The surface that the binder covers is made of several short helices and the loops between them, and it mixes exposed nonpolar side chains with positively charged ones. It belongs to a helix-turn-helix transcriptional regulator from Marinococcus. The binder, a 79-residue minibinder, meets it with two helices and their connecting loop. All structures here are predicted, and every statement about binding is inferred from them rather than measured.

Target sequence: MPQQLYDSRCDQPLVAMFMQYVDDNIQHRLAVPQLAEALETKPYILSQVVNTSLGQTIPGYIRKRRMEVAARLLVETDYSIRAIAKRLRFNGQDYFTAQFRIHQGLSPSAYRHAYQS

Starting binder sequence: EEEPESPEDKELARIMFNLFQEAREAMLAEPDNNSGPGDDFTVDDYIAMLEMLKKDFGDNPDIKRMADSILERLRRKRR

Each step makes one change to the parent sequence, meaning the best design so far. A change is carried forward only if it improves on that parent.

## Step 1: Y46W

Y46W, in the binder's second helix, comes out far behind in the prediction. Tyr46 only grazes the target's Pro59, and with tryptophan in its place the binder cannot be positioned with confidence. The larger ring may not fit, although so slight a contact does little to explain the size of the loss.

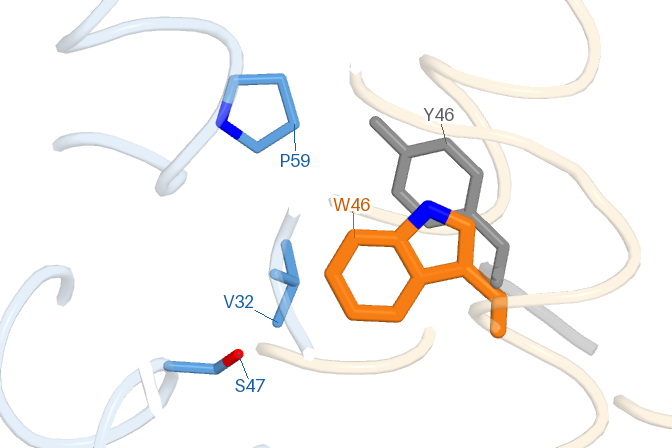
Y46W is shown with the old side chain in gray, the new one in orange, and target Val32, Ser47 and Pro59 in blue. The close-ups each come from a single predicted structure, whose polar contacts are dashed; the description keeps to bonds found in a majority of the models.

## Step 2: F41K

In the binder's loop, F41K is predicted to diminish binding. Phe41 rests against the target's Pro59 and Ile62, whereas lysine finds no stable partner, probably because a charged side chain suits this nonpolar patch poorly. The neighbouring binder residue, Asp40, also loses its packing against target Arg29 and its salt bridge to target Arg89.

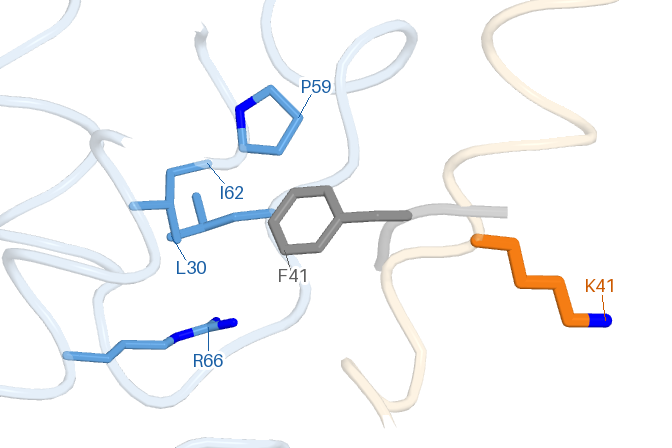
F41K is shown beside target Leu30, Pro59, Ile62 and Arg66.

## Step 3: F41L

At the same position, F41L comes out far behind the parent sequence in the prediction. Leucine keeps contact with target Pro59 but exchanges Ile62 for Val32. Hydrophobicity alone appears insufficient, and the two substitutions together suggest a need for the size or shape of the phenyl ring. The contacts do not explain why leucine fares worse than lysine.

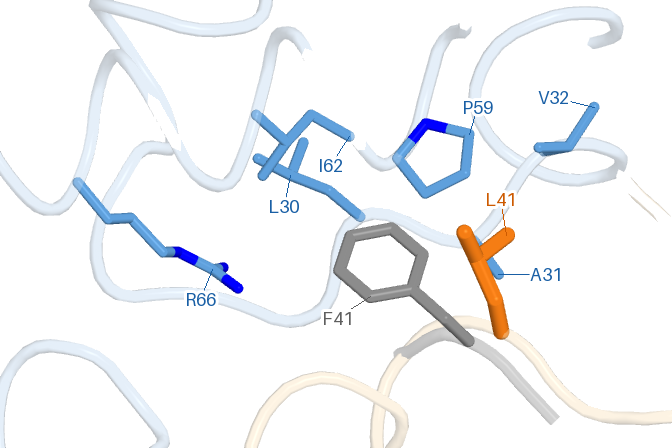
F41L appears among target residues including Val32, Pro59 and Ile62.

## Step 4: F57I

The second-helix change F57I is predicted to diminish binding. Phe57 lies against the target's Tyr44, while isoleucine holds no lasting contact, perhaps for lack of reach. The binder shifts, gaining some contacts through its loop and first helix but losing others, including those from its Asp45 and Met49 to target Pro33 and Pro43, respectively.

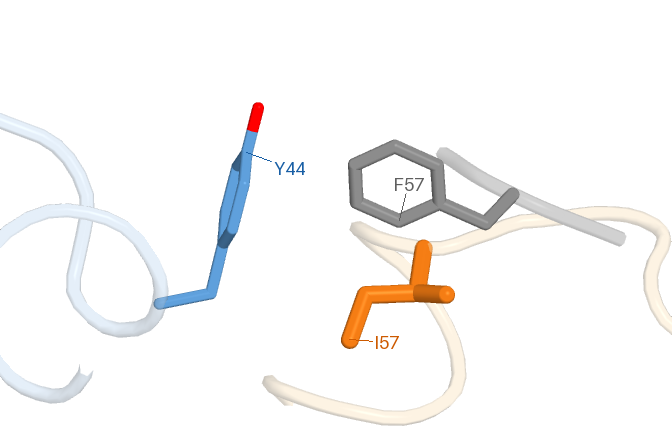
F57I is shown next to target Tyr44.

## Step 5: I15Q

With I15Q in the first helix, the design falls far behind in the prediction. Ile15 leans on the target's Gln48, and the glutamine variant has no reliable placement. Although Gln48 ends in a polar amide, its carbon stem offers a packing surface that a nonpolar side chain may cover better.

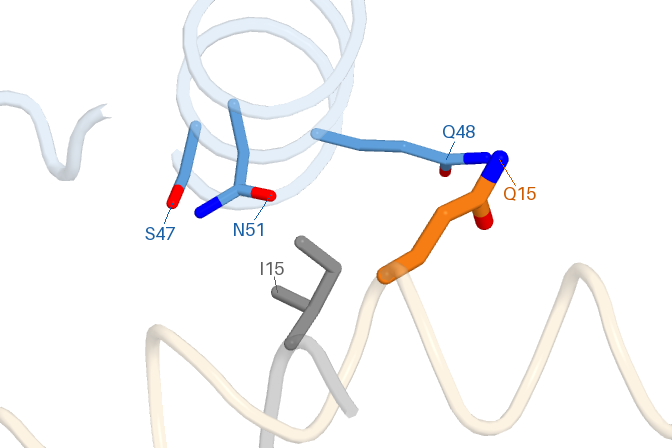
I15Q is laid onto the parent's pose, with target Ser47, Gln48 and Asn51.

## Step 6: D56Y

D56Y, in the second helix, is predicted to diminish binding sharply. Asp56 forms a salt bridge with target Lys42 and both hydrogen-bonds to and packs against target Tyr44. With tyrosine, no convincing bound arrangement emerges. Either the missing negative charge or the added bulk could be responsible.

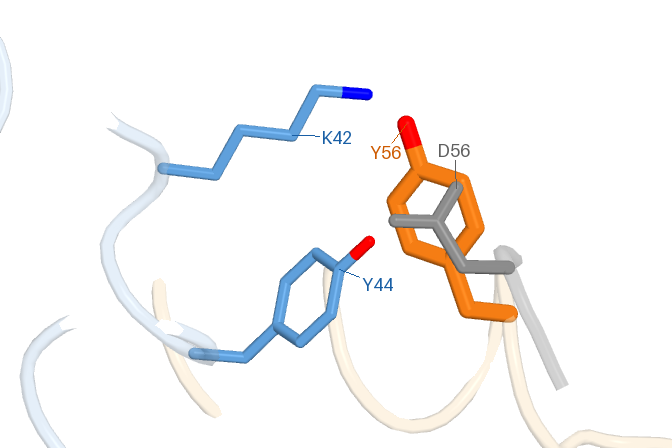
D56Y is shown with target Lys42 and Tyr44.

## Step 7: D40K

Reversing a loop charge with D40K leaves the design behind in the prediction. Asp40 forms salt bridges with the target's Arg66 and Arg89, lies against its Arg29 and Leu30, and hydrogen-bonds to the Leu30 backbone. Lysine keeps none of these contacts, plausibly because the arginines repel it. The binder's Asp39 takes over the Arg29 contact and the backbone bond, without making up the deficit.

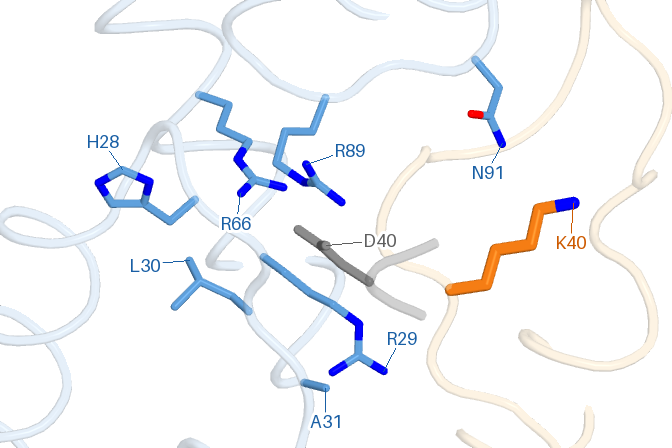
D40K appears among target residues including Arg29, Leu30, Arg66 and Arg89.

## Step 8: L53V

L53V, in the second helix, comes out about level in the prediction, so the parent sequence stays as it is. Leucine and valine both touch the target's Tyr44. The smaller nonpolar side chain seems to supply much the same packing.

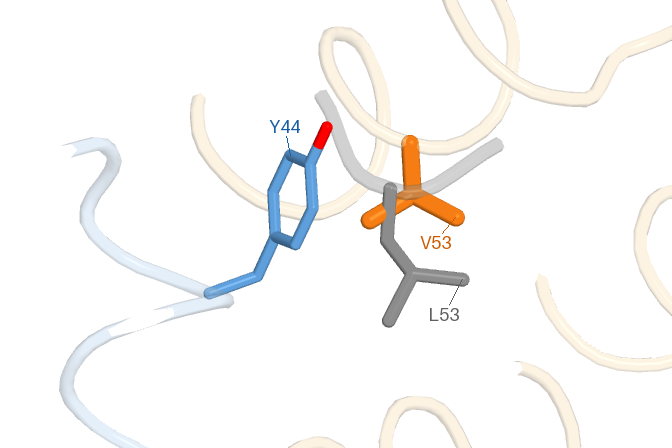
L53V is shown beside target Tyr44.

## Step 9: E22R

Predicted binding diminishes greatly with E22R, a change in the first helix. Glu22 sits against the target's Thr57, whereas the arginine variant cannot be placed reliably. A longer, positive side chain may be unwelcome near target Arg63, although the original packing contact does not establish a charge effect.

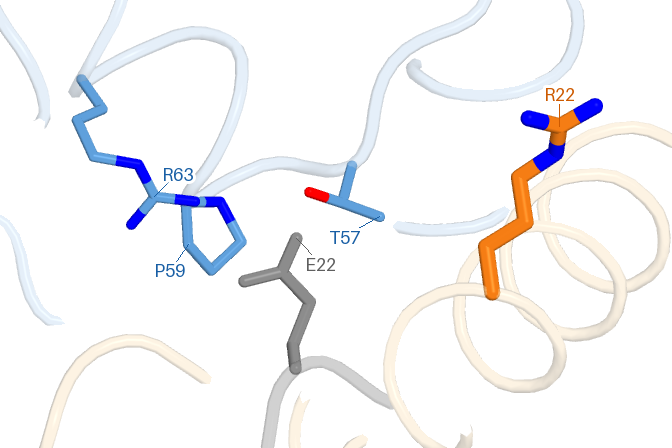
E22R is overlaid on the parent's pose, with target Thr57, Pro59 and Arg63.

## Step 10: S35V

The loop change S35V comes out behind in the prediction. Ser35 merely brushes the target's Asn91, Gly92 and Tyr95, and valine makes no persistent contact. Nearby, binder Gly36 loses its backbone hydrogen bond to Asn91, and binder Pro37 leaves Tyr95. Branched valine may disfavor the local loop conformation, at a cost that new packing elsewhere does not repay.

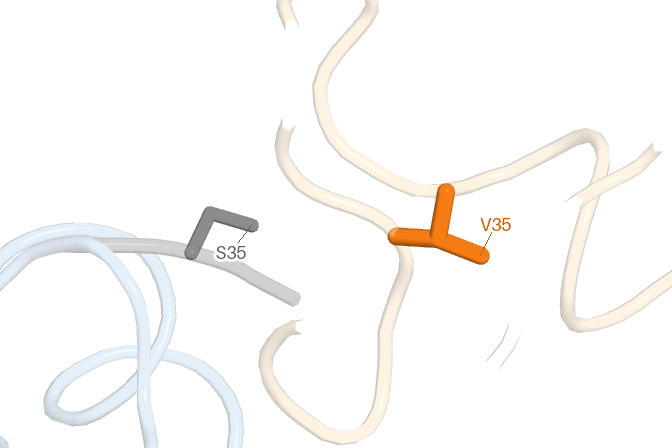
S35V is shown with the old binder laid onto the new pose and no target residue near enough to draw.

## Step 11: D40R

D40R is predicted to diminish binding by a wide margin. Like lysine, arginine gives up all the contacts of the loop's Asp40, including the salt bridges to target Arg66 and Arg89. The binder also shifts, losing loop contacts with target Asn91, Tyr95 and Ile62. Both positive substitutions point to a site that prefers an acidic partner.

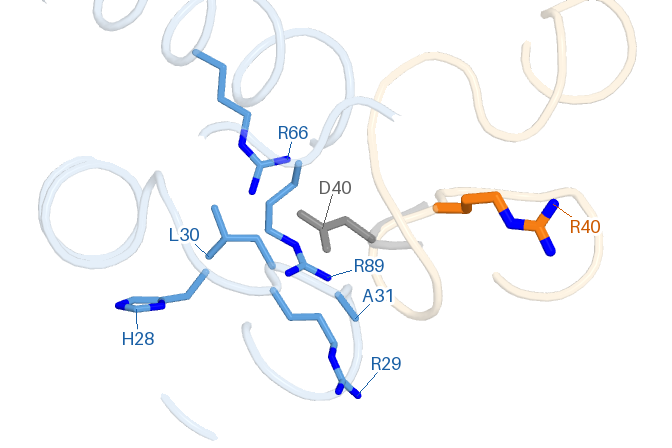
D40R is shown with target residues including Arg29, Leu30, Arg66 and Arg89.

## Step 12: D56L

In the second helix, D56L puts the design far behind in the prediction. Leucine can reproduce neither the salt bridge to target Lys42 nor the hydrogen bond to target Tyr44, and the binder's position becomes uncertain. Because leucine and tyrosine differ in size yet fare alike, loss of the carboxylate is the likeliest shared cause.

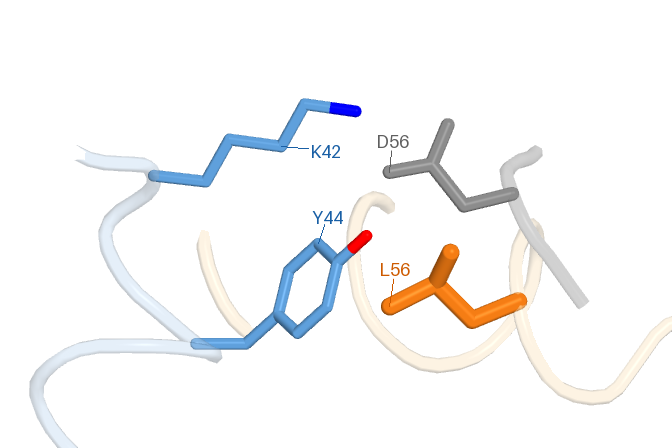
D56L is laid onto the parent's pose beside target Lys42 and Tyr44.

## Step 13: G38R

G38R, in the loop, is predicted to boost binding and enters the parent sequence. Gly38 only skims the target's Arg89 and Asn91, whereas Arg38 lies against target Tyr95 and forms a backbone-to-backbone hydrogen bond with Asn91, taking over roles held by binder Pro37 and Gly36. Pro37 now hydrogen-bonds to Asn91 through its backbone, and binder Asp39 gains a salt bridge to target Arg63 and packing against target Phe90. The benefit may owe as much to this rearrangement as to the new side chain's own contact.

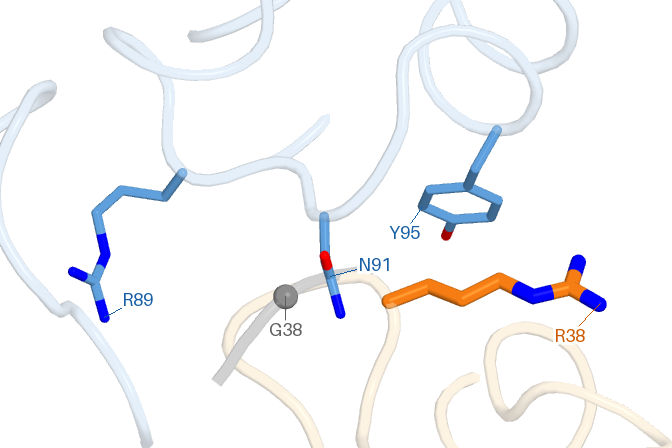
G38R is shown with target Arg89, Asn91 and Tyr95.

## Step 14: M49I

Made on the parent sequence carrying Arg38, M49I comes out ahead in the prediction and is also kept. Met49, in the second helix, covers the target's Val32, Pro33 and Pro43. Isoleucine retains these contacts and adds target Tyr44. Its branched, less flexible side chain may fit this nonpolar patch more snugly.

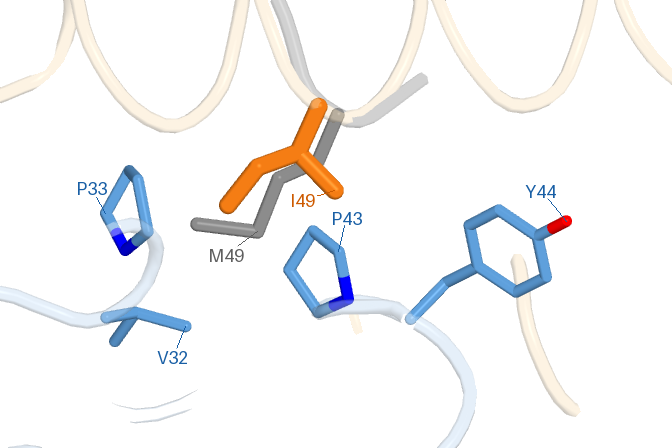
M49I appears with target Val32, Pro33, Pro43 and Tyr44.

## Step 15: D45R

The second-helix change D45R is predicted to diminish binding severely. Asp45 rests on the target's Pro33, and with arginine there is no dependable model of the complex. Crowding at Pro33 and repulsion from nearby target Arg29 are both possible causes.

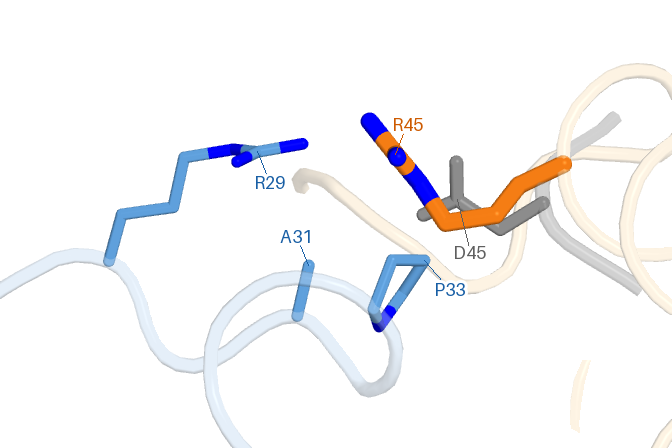
D45R is overlaid on the parent's pose, with target Arg29, Ala31 and Pro33.

## Step 16: D39G

Removing a loop side chain with D39G sets the design behind in the prediction. In the parent sequence, Asp39 forms a salt bridge with target Arg63, packs against target Phe90 and Tyr95, and hydrogen-bonds to the latter. Glycine makes only a glancing contact with target Arg29, and binder Ile49 loses touch with target Tyr44. The lost aspartate interactions, perhaps with a looser loop, appear to outweigh packing gained elsewhere.

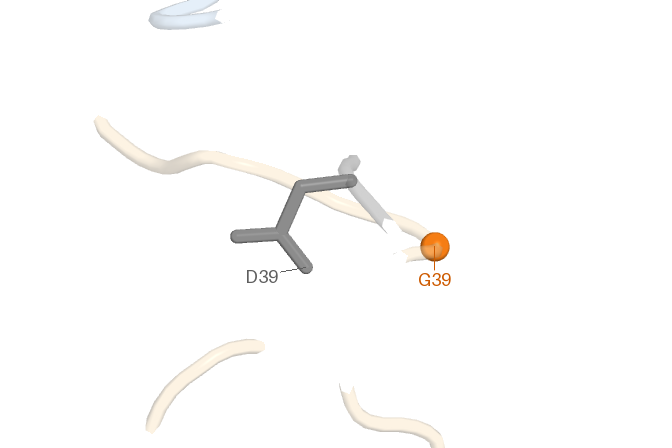
D39G is shown with the old binder laid onto the new pose, where no target residue is close enough to appear.

## Step 17: N18A

N18A, in the first helix, is predicted to boost binding and is carried forward. Asn18 hydrogen-bonds to the backbone of target Ser47 and to target Asn51, against which it also packs. Alanine gives up the bonds and nestles against both residues. Binder Phe17 now reaches Asn51, while binder Asp56 regains packing against target Tyr44 and binder Ile49 loses it. Alanine's small size and preference for helices may be worth more than hydrogen bonds that must compete with water.

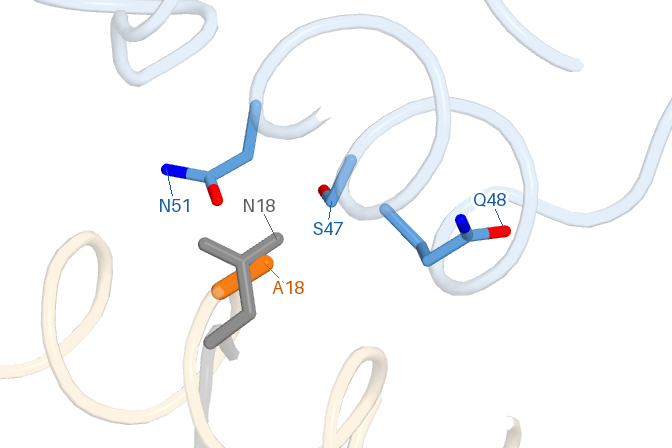
N18A is shown beside target Ser47, Gln48 and Asn51.

## Step 18: L19G

At the next position in the first helix, L19G comes out far behind in the prediction. Leu19 presses against the target's Tyr44, and glycine has no side chain to take its place. Binder Asp45 gains a salt bridge to target Arg29, but binder Phe41 loses contact with target Arg63. The change probably leaves a gap beside Tyr44 and may also destabilize the helix.

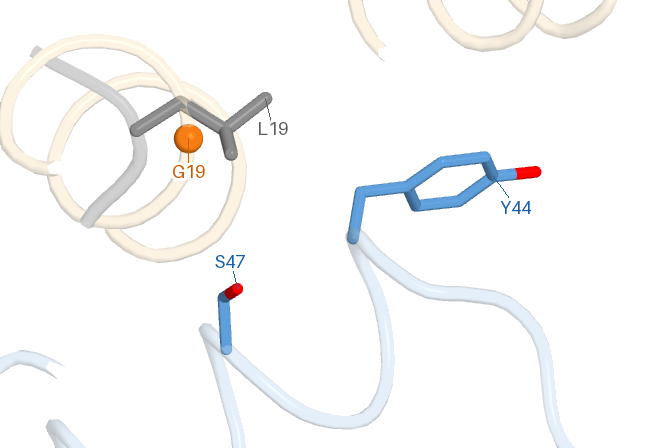
L19G is shown with target Tyr44 and Ser47.

## The resulting design and its interface

The best design combines G38R, M49I and N18A. It comes out far ahead of the starting binder in the prediction, and its interface is modelled with confidence.

Final binder sequence: EEEPESPEDKELARIMFALFQEAREAMLAEPDNNSGPRDDFTVDDYIAILEMLKKDFGDNPDIKRMADSILERLRRKRR

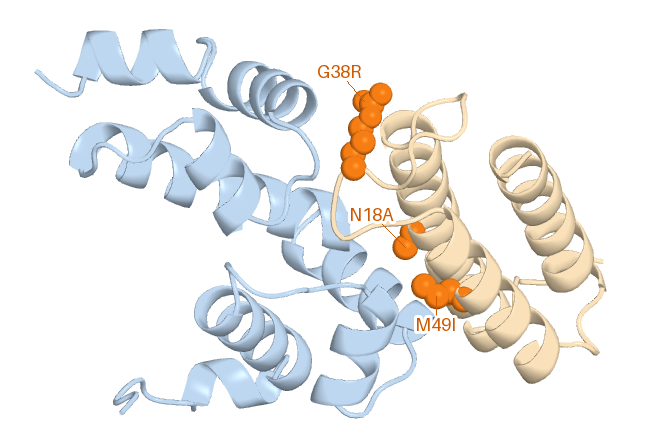
The whole final complex shows the target in pale blue and the binder in pale orange, with the side chains changed by G38R, M49I and N18A as orange spheres.

Along the binder's helices, the predictions favor nonpolar packing around the target's Tyr44, supplied by Ile15, Leu19, Met52, Leu53 and Phe57, with valine tolerated at position 53. Beside this cluster they favor aspartate at binder position 56, paired with target Lys42, and isoleucine over methionine at 49, covering target Val32, Pro33 and Pro43. A small alanine is preferred to asparagine at binder position 18, opposite target Ser47 and Asn51.

In the binder's loop, the predictions favor acidic Asp39 facing target Arg63, acidic Asp40 facing target Arg66 and Arg89, and aromatic Phe41 on target Pro59 and Ile62. Arginine suits binder position 38, where it lies against target Tyr95.

Positive charge is otherwise disfavored wherever it is tried, at binder positions 22, 40, 41 and 45. The predictions also argue against glycine at 19 or 39, glutamine at 15, valine at 35 and tryptophan at 46, and against giving up the carboxylate at 56 or the aromatic rings at 41 and 57.